The target is bacterial 6-carboxy-5,6,7,8-tetrahydropterin synthase, and the binder is a 94-residue minibinder.

Target sequence: MTSEVQKAGRPVALLTRQESFSAAHRLWADSLSDAENRALYGPCANEYGHGHDYVLEVTVKGAIDPATGMVINLTDLRDAMRELVVSHVDHHHLNHDVAICKGLNPTTENLAVLFWDRLGTRFPGLLDEVRLRETPKNWVVYRGERT

Starting binder: SEAIDRLLELLAEGNYVREAEEFVEFEAERPGFAERVAREMKRLAESADEETHQGITAVKVELYRYLRKNGGPVDDRIRSLDDALRAVQRAKAQ

The predicted pose of the binder on its target:
Amino acid sequence: MTSEVQKAGRPVALLTRQESFSAAHRLWADSLSDAENRALYGPCANEYGHGHDYVLEVTVKGAIDPATGMVINLTDLRDAMRELVVSHVDHHHLNHDVAICKGLNPTTENLAVLFWDRLGTRFPGLLDEVRLRETPKNWVVYRGERT
Amino acid sequence: SEAIDRLLELLAEGNYVREAEEFVEFEAERPGFAERVAREMKRLAESADEETHQGITAVKVELYRYLRKNGGPVDDRIRSLDDALRAVQRAKAQ
Repeated sequence: MTSEVQKAGRPVALLTRQESFSAAHRLWADSLSDAENRALYGPCANEYGHGHDYVLEVTVKGAIDPATGMVINLTDLRDAMRELVVSHVDHHHLNHDVAICKGLNPTTENLAVLFWDRLGTRFPGLLDEVRLRETPKNWVVYRGERT
Repeated sequence: SEAIDRLLELLAEGNYVREAEEFVEFEAERPGFAERVAREMKRLAESADEETHQGITAVKVELYRYLRKNGGPVDDRIRSLDDALRAVQRAKAQ
């Protein structure tokens, strides 16, 4: 029974790799007054920044290759996450030090979209989810949807 | 030691980023600075609320920025601080 199912199609799996980084940022919307920004963002509007220990989780989805037993090589996913995201942001100020964030209000939401777009260039059609955890209790999930 | 104690008090009071930048720039060249900061920040972070923990993380980032600007690659002392602070944050995530 189970061996015959393999002939009808390949199993599909989701793989997730986690990487951590630390960064400082300031949240500010140029279209709002100073008072509105401080009311909206609170401590995150501080001129000198606010620090977080982020956890980035990237999930890919694909058929298991019967020759290798893998959807993709998890080492390739790790290396891409480090090359395309973590090495640019880790222990930097996102508003000042980080070219890939230039012009971006570095909210958790905007960062998740940025990281999705960058990783998608390496894994076209395979990304299922970017999850970016800003604090122990707060995270954003982005799955590539646009309106 | 007295300077480190003052830095940790400022972090607990929530006025952490500007004063932390100044202390890091002044103290980073003293022998044993990173080890002392790592020890005291770990102690503080174990009892700190989320706002104080975020301030401690900002100080860590400023120290890395200073060393990158003036000392090149981050050494093992700073990586040890990084590991300690992240471990405390994970423990609080339950």

Everything below, structures and outcomes alike, comes from computation; nobody has checked any of it at the bench.

The first candidate carries four substitutions, R18K on helix 2, Q54E on helix 4, and Q89E/R90E on helix 5. The model predicts essentially no change, so the baseline stays as it is. Neither version can be placed on the target with confidence, so there are no contacts to reason from. R18K keeps a positive charge, while the other three add negative charge to the binder.

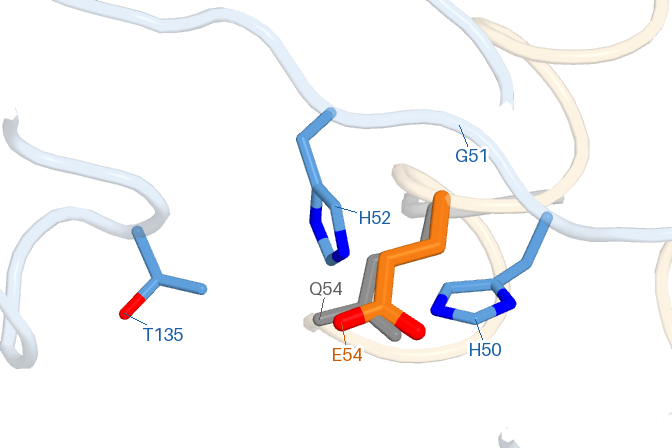
Q54E, with the old side chain in gray, the new one in orange, and the target's H50, G51, H52 and T135 in blue. Only one of the repeated predictions is pictured each time, with dashes for its possible hydrogen bonds; the discussion ignores those that don't recur across predictions.

Next comes K60Q/R86N/A93L, with K60 on helix 4 and the other two positions on helix 5. This is a predicted loss, and the baseline is kept. Two positive charges go and one small side chain becomes bulkier, but the model still has no reliable placement before or after. The contacts can't say which change matters.

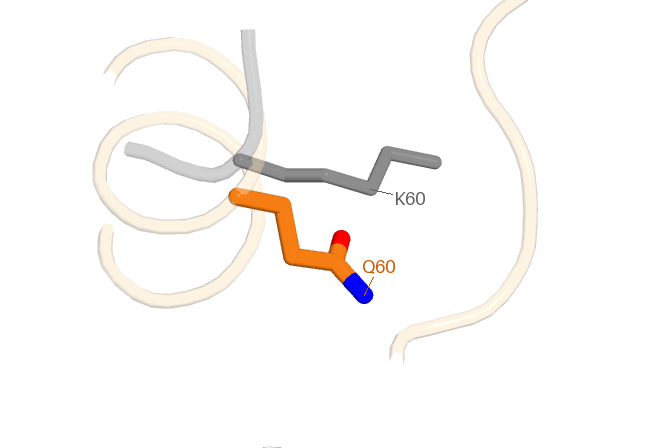
K60Q, with the old binder laid onto the new placement; no target residue is close enough to be drawn.

The next candidate is E21H/K60D/Q89S, on helices 2, 4 and 5. By the model it is more likely to bind, and all three substitutions carry forward into the new baseline. A confident placement now appears. The binder's H21 packs against the target's Y48, D60 hydrogen-bonds to the target's H91, and S89 makes only slight contact with D53 and P136. An acidic residue beside a histidine is a sensible polar pairing, which may help, but the three changes came together and can't be ranked.

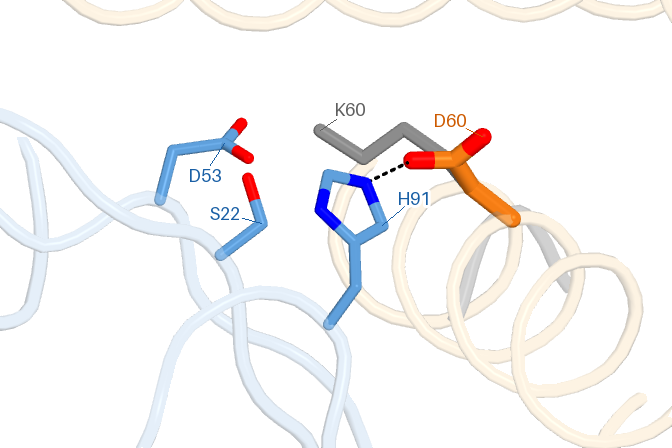
K60D, with the target's S22, D53 and H91.

Now a single substitution on helix 4, Q54Y. It brings a large predicted loss, and Q54 stays in the baseline. In the baseline, Q54 hydrogen-bonds to the target's H50, packs against H52, and pairs backbone to backbone with G51. With tyrosine there, the confident placement disappears. The likely reason is size: a bulky aromatic ring replaces a mid-sized amide that already fits.

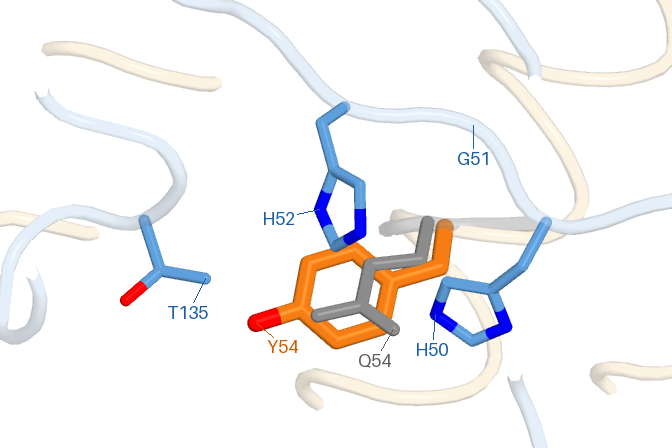
Q54Y, with the target's H50, G51, H52 and T135.

Q54S/V61L/L85K tests two helix 4 positions and one on helix 5. The model rates it far less likely to bind, so none of it is kept. Q54 has the contacts just described, V61 packs among the target's A23, A24, H91 and H92, and L85 only grazes D53. All of that is lost along with the placement. Serine is probably too short to replace glutamine's reach, though the blame can't be divided among the three.

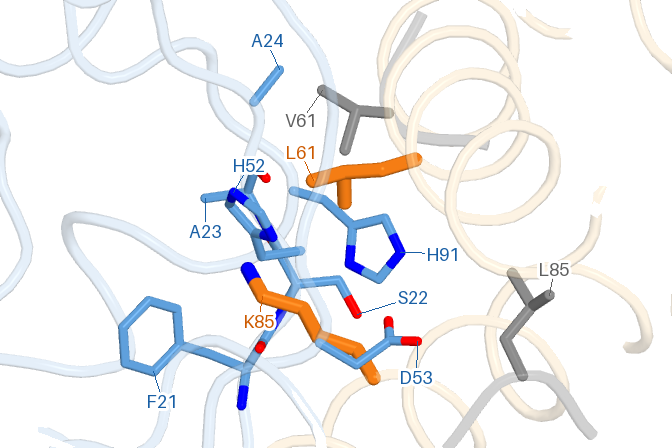
V61L and L85K, with the variant laid onto the earlier placement and the target's F21, S22, A23, A24, H52, D53 and H91.

The next candidate is D60I/R65I/L85F/A93V, two changes on helix 4 and two on helix 5. It is another large predicted loss, and the baseline stands. Before the change, D60 hydrogen-bonds to the target's H91, R65 forms a salt bridge with D97 and packs on H93, and A93 rests against P136. Afterwards, no confident placement remains. Isoleucine can't supply the charge that D60 and R65 bring, which plausibly hurts, but four changes arrived at once.

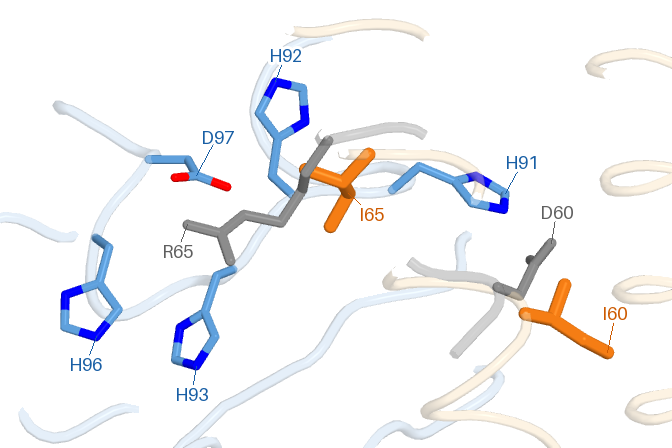
R65I and D60I, with the variant laid onto the earlier placement and the target's H91, H92, H93, H96 and D97.

T57V is a lone substitution on helix 4. Here the model predicts a large gain, and V57 joins the baseline. T57 packs against the target's G51 and H52 and hydrogen-bonds to D53. V57 keeps the packing and gives up the hydrogen bond. Since nothing else changed, the inference is that a nonpolar side chain of similar size suits this spot better than a polar one, even at the cost of that bond.

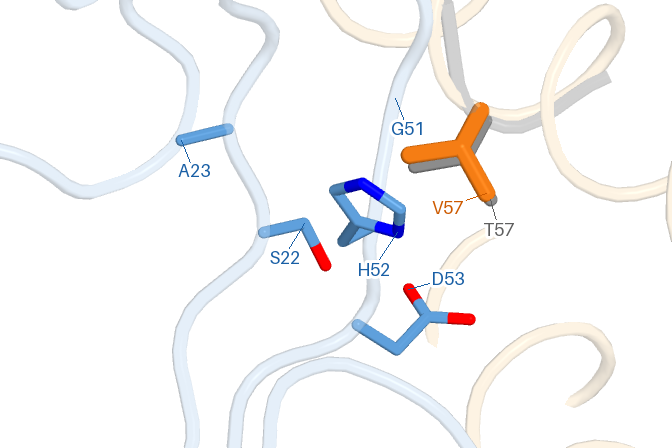
T57V, with the target's S22, A23, G51, H52 and D53.

Y64Q, also on helix 4, is tried alone. Binding becomes far less likely by the model, and Y64 is retained. Its ring packs against the target's H91, and with glutamine the confident placement is gone. Losing an aromatic surface next to a histidine is the probable cause.

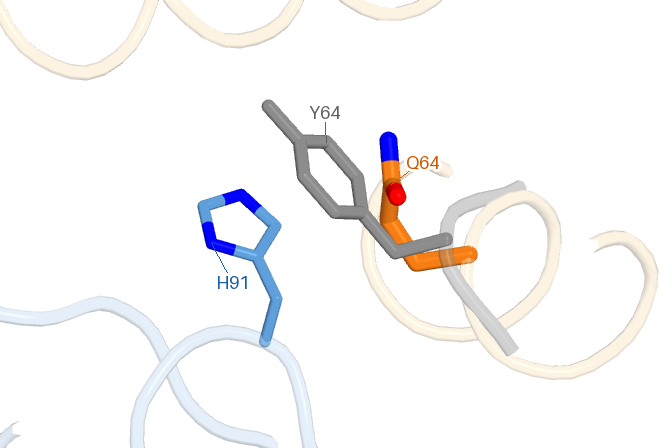
Y64Q, with the target's H91.

Q54H/D60N/L85R returns to two helix 4 positions and one on helix 5. The result is a large predicted loss, and the baseline is unchanged. Q54's bonds to H50 and G51, D60's hydrogen bond to H91 and L85's light touch on D53 all vanish with the placement. Asparagine is close to aspartate in size but uncharged, so D60's negative charge may matter beside H91. The grouping leaves that unproven.

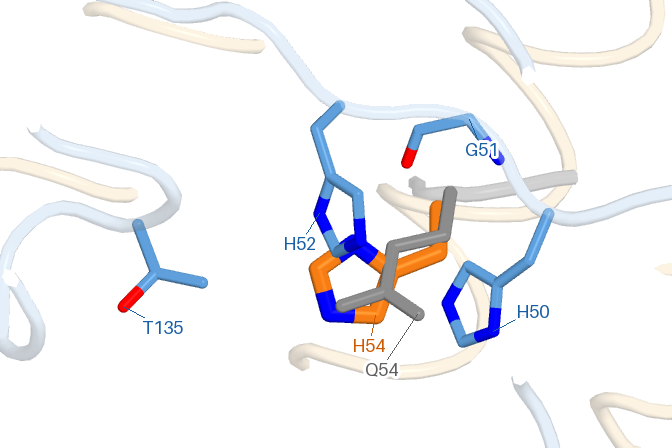
Q54H, with the target's H50, G51, H52 and T135.

R18V/K92E/A93I changes one helix 2 position and two neighbors on helix 5. It fares far worse in the prediction, and nothing is carried forward. In the baseline, R18 packs on the target's Y48, while K92 and A93 both pack on P136. None of the replacements holds a steady contact, and other links go too, including Q54 to H50 and D82 to H91. Swapping K92's positive charge for a negative one and enlarging A93 are both plausible problems, but they can't be separated.

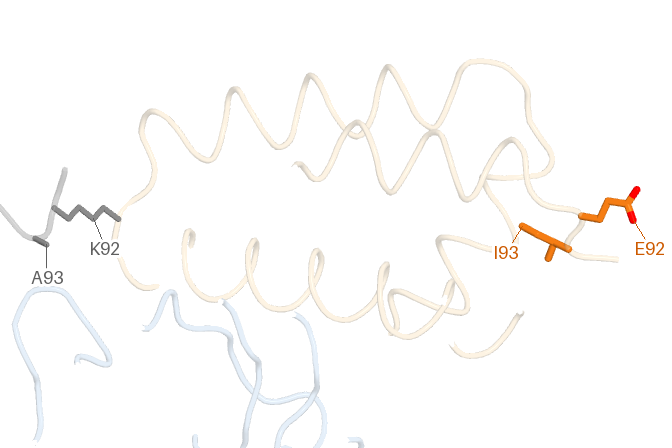
A93I and K92E, with the old binder laid onto the new placement; no target residue is close enough to be drawn.

V17S sits in the loop just before helix 2. It earns a predicted gain, and S17 enters the baseline. V17 packs on the target's Y48, whereas S17 hardly reaches it. Meanwhile the neighboring Y16 picks up packing on Y48 and a hydrogen bond from its backbone to N46. A smaller side chain at 17 may leave room for Y16 to take over.

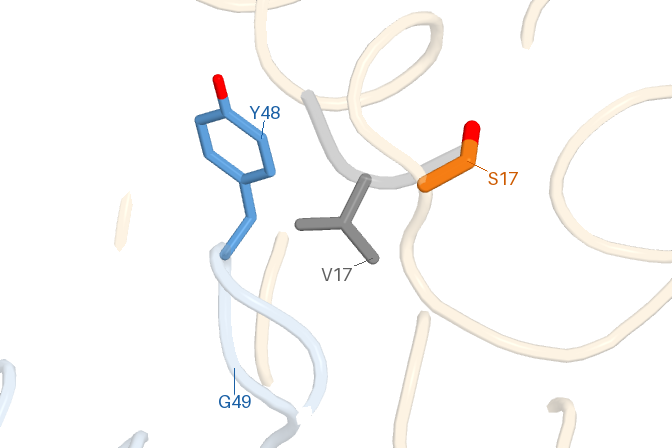
V17S, with the target's Y48 and G49.

R90E, on helix 5, is tested by itself. The predicted outcome barely moves, so the baseline keeps R90. R90 has no steady contact, while E90 forms a salt bridge with the target's R133, a clear match of opposite charges. S89 also gains packing on D53. However, R86 loses its packing on F21 and its salt bridge with D90, and K92's backbone loses a hydrogen bond to K137. The gains and losses may simply offset each other.

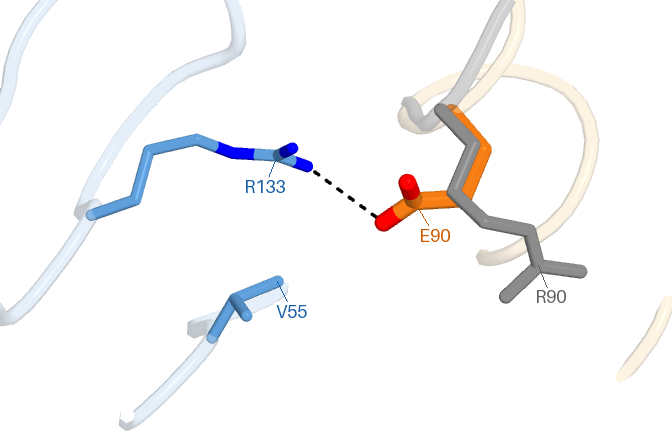
R90E, with the target's V55 and R133.

The next candidate is R18E/E22I/Y64I/S89Y, spread over helices 2, 4 and 5. The model predicts a large loss, and the baseline holds. Oddly, much of the contact survives: E18 still packs on the target's Y48 and hydrogen-bonds to it, I64 still packs on H91, and Y89 packs on D53, V55 and P136, though S89's hydrogen bond to D53 is gone. I22, like E22, touches nothing steadily. Elsewhere, R68 loses its salt bridge with D97, and R86 loses its contacts with F21 and S22. These shifts don't fully explain so large a drop.

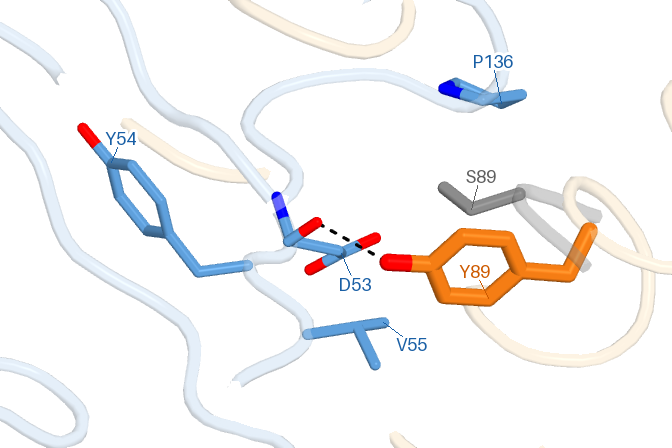
S89Y, with the target's D53, Y54, V55 and P136.

E22K/V57A/V61I/R86Q has one change on helix 2, two on helix 4 and one on helix 5. It is far less likely to bind, by the model, and is dropped. V57 packs on the target's G51 and H52, V61 on A23, A24, H91 and H92, and R86 reaches S20, F21, S22 and D53 as well as forming a salt bridge with D90. The variant has no confident placement. R86Q removes a charge that D90 was pairing with, and V57A trims a packing side chain. Either could contribute.

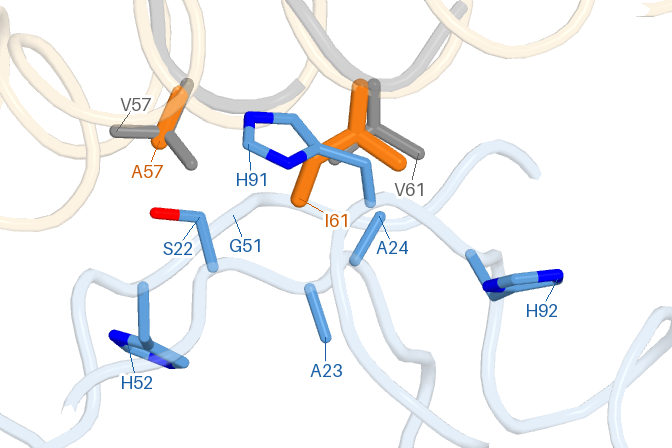
V61I and V57A, with the variant laid onto the earlier placement and the target's S22, A23, A24, G51, H52, H91 and H92.

F23I/V74I/R90E/K92R combines a helix 2 position, a loop position and two on helix 5. This one is a predicted gain, and all four substitutions carry forward. I23 and I74 make no steady target contact, just like the residues they replace. E90 again forms its salt bridge with the target's R133, and R92 keeps K92's packing on P136 and its backbone hydrogen bond to K137. R90E alone made no real difference, so the gain needs something more, and the contacts don't show what.

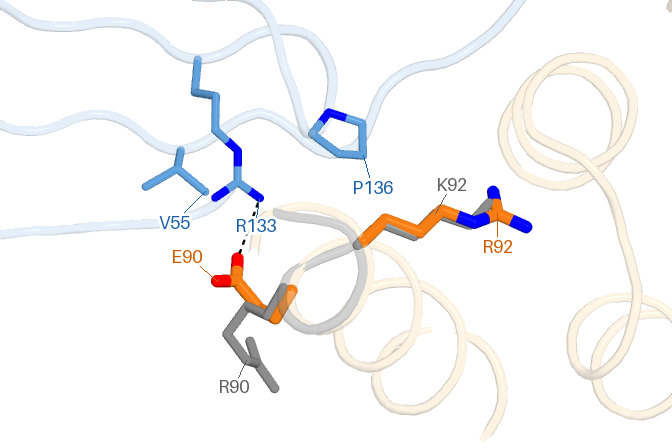
K92R and R90E, with the target's V55, R133 and P136.

Y16M/Q54N/R86D covers the loop, helix 4 and helix 5. It gives a large predicted loss, and the baseline is retained. M16 keeps Y16's contacts with the target's N46 and Y48. N54 keeps G51 but loses H50 and H52, perhaps because its side chain is shorter. D86 loses R86's packing on S20 and its hydrogen bond to the backbone of Y54, and merely brushes H91. D60's hydrogen bond to H91 disappears as well.

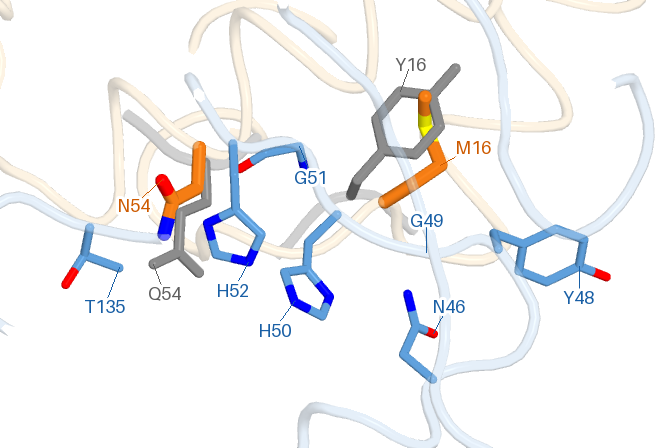
Q54N and Y16M, with the target's N46, Y48, G49, H50, G51, H52 and T135.

E50S/Q54L/L85F/E90F alters two helix 4 and two helix 5 positions. The model again predicts a large loss, and none of the four is adopted. S50 loses E50's packing on the target's P136. L54 still packs on H50 but, being nonpolar, can't hydrogen-bond to it through its side chain. F90 packs on V55 in place of the salt bridge with R133, and F85 finds no steady contact.

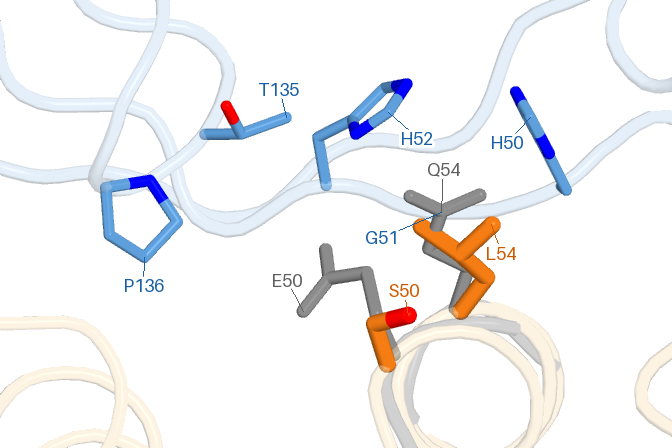
Q54L and E50S, with the target's H50, G51, H52, T135 and P136.

The overall best is therefore the F23I/V74I/R90E/K92R candidate, which also carries E21H, K60D, Q89S, T57V and V17S. Its predicted standing is far above the starting binder's.

Final binder: SEAIDRLLELLAEGNYSREAHEIVEFEAERPGFAERVAREMKRLAESADEETHQGIVAVDVELYRYLRKNGGPIDDRIRSLDDALRAVSEARAQ

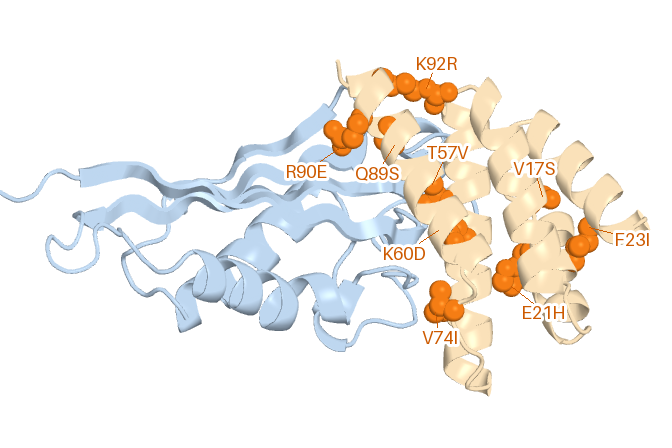
The whole final complex, with the target in pale blue, the binder in pale orange, and the side chains that differ from the start as orange spheres.

What does this target want? The predictions favor a helix 4 that meets the target's histidine-rich surface with a specific mix of side chains. Position 54 wants glutamine, for H50 and G51: Y alone was a large loss, and S, H, N and L all sat in losing groups. Position 57 wants valine over threonine. Position 64 wants an aromatic ring against H91, since glutamine alone was costly. V61, D60 and R65 look worth keeping for the alanine patch, H91 and D97 respectively, but their replacements were only tested in groups.

Around the edges, the support is softer. Serine at 17 beats valine, apparently leaving Y48 to Y16, R18 and H21. On helix 5, keep R86 positive and A93 small, since every change there came in a losing group. Glutamate at 90 offers a sound charge match to R133, but no gain by itself. Above all, avoid trading polar or charged contacts for grease, or adding bulk where a side chain already fits.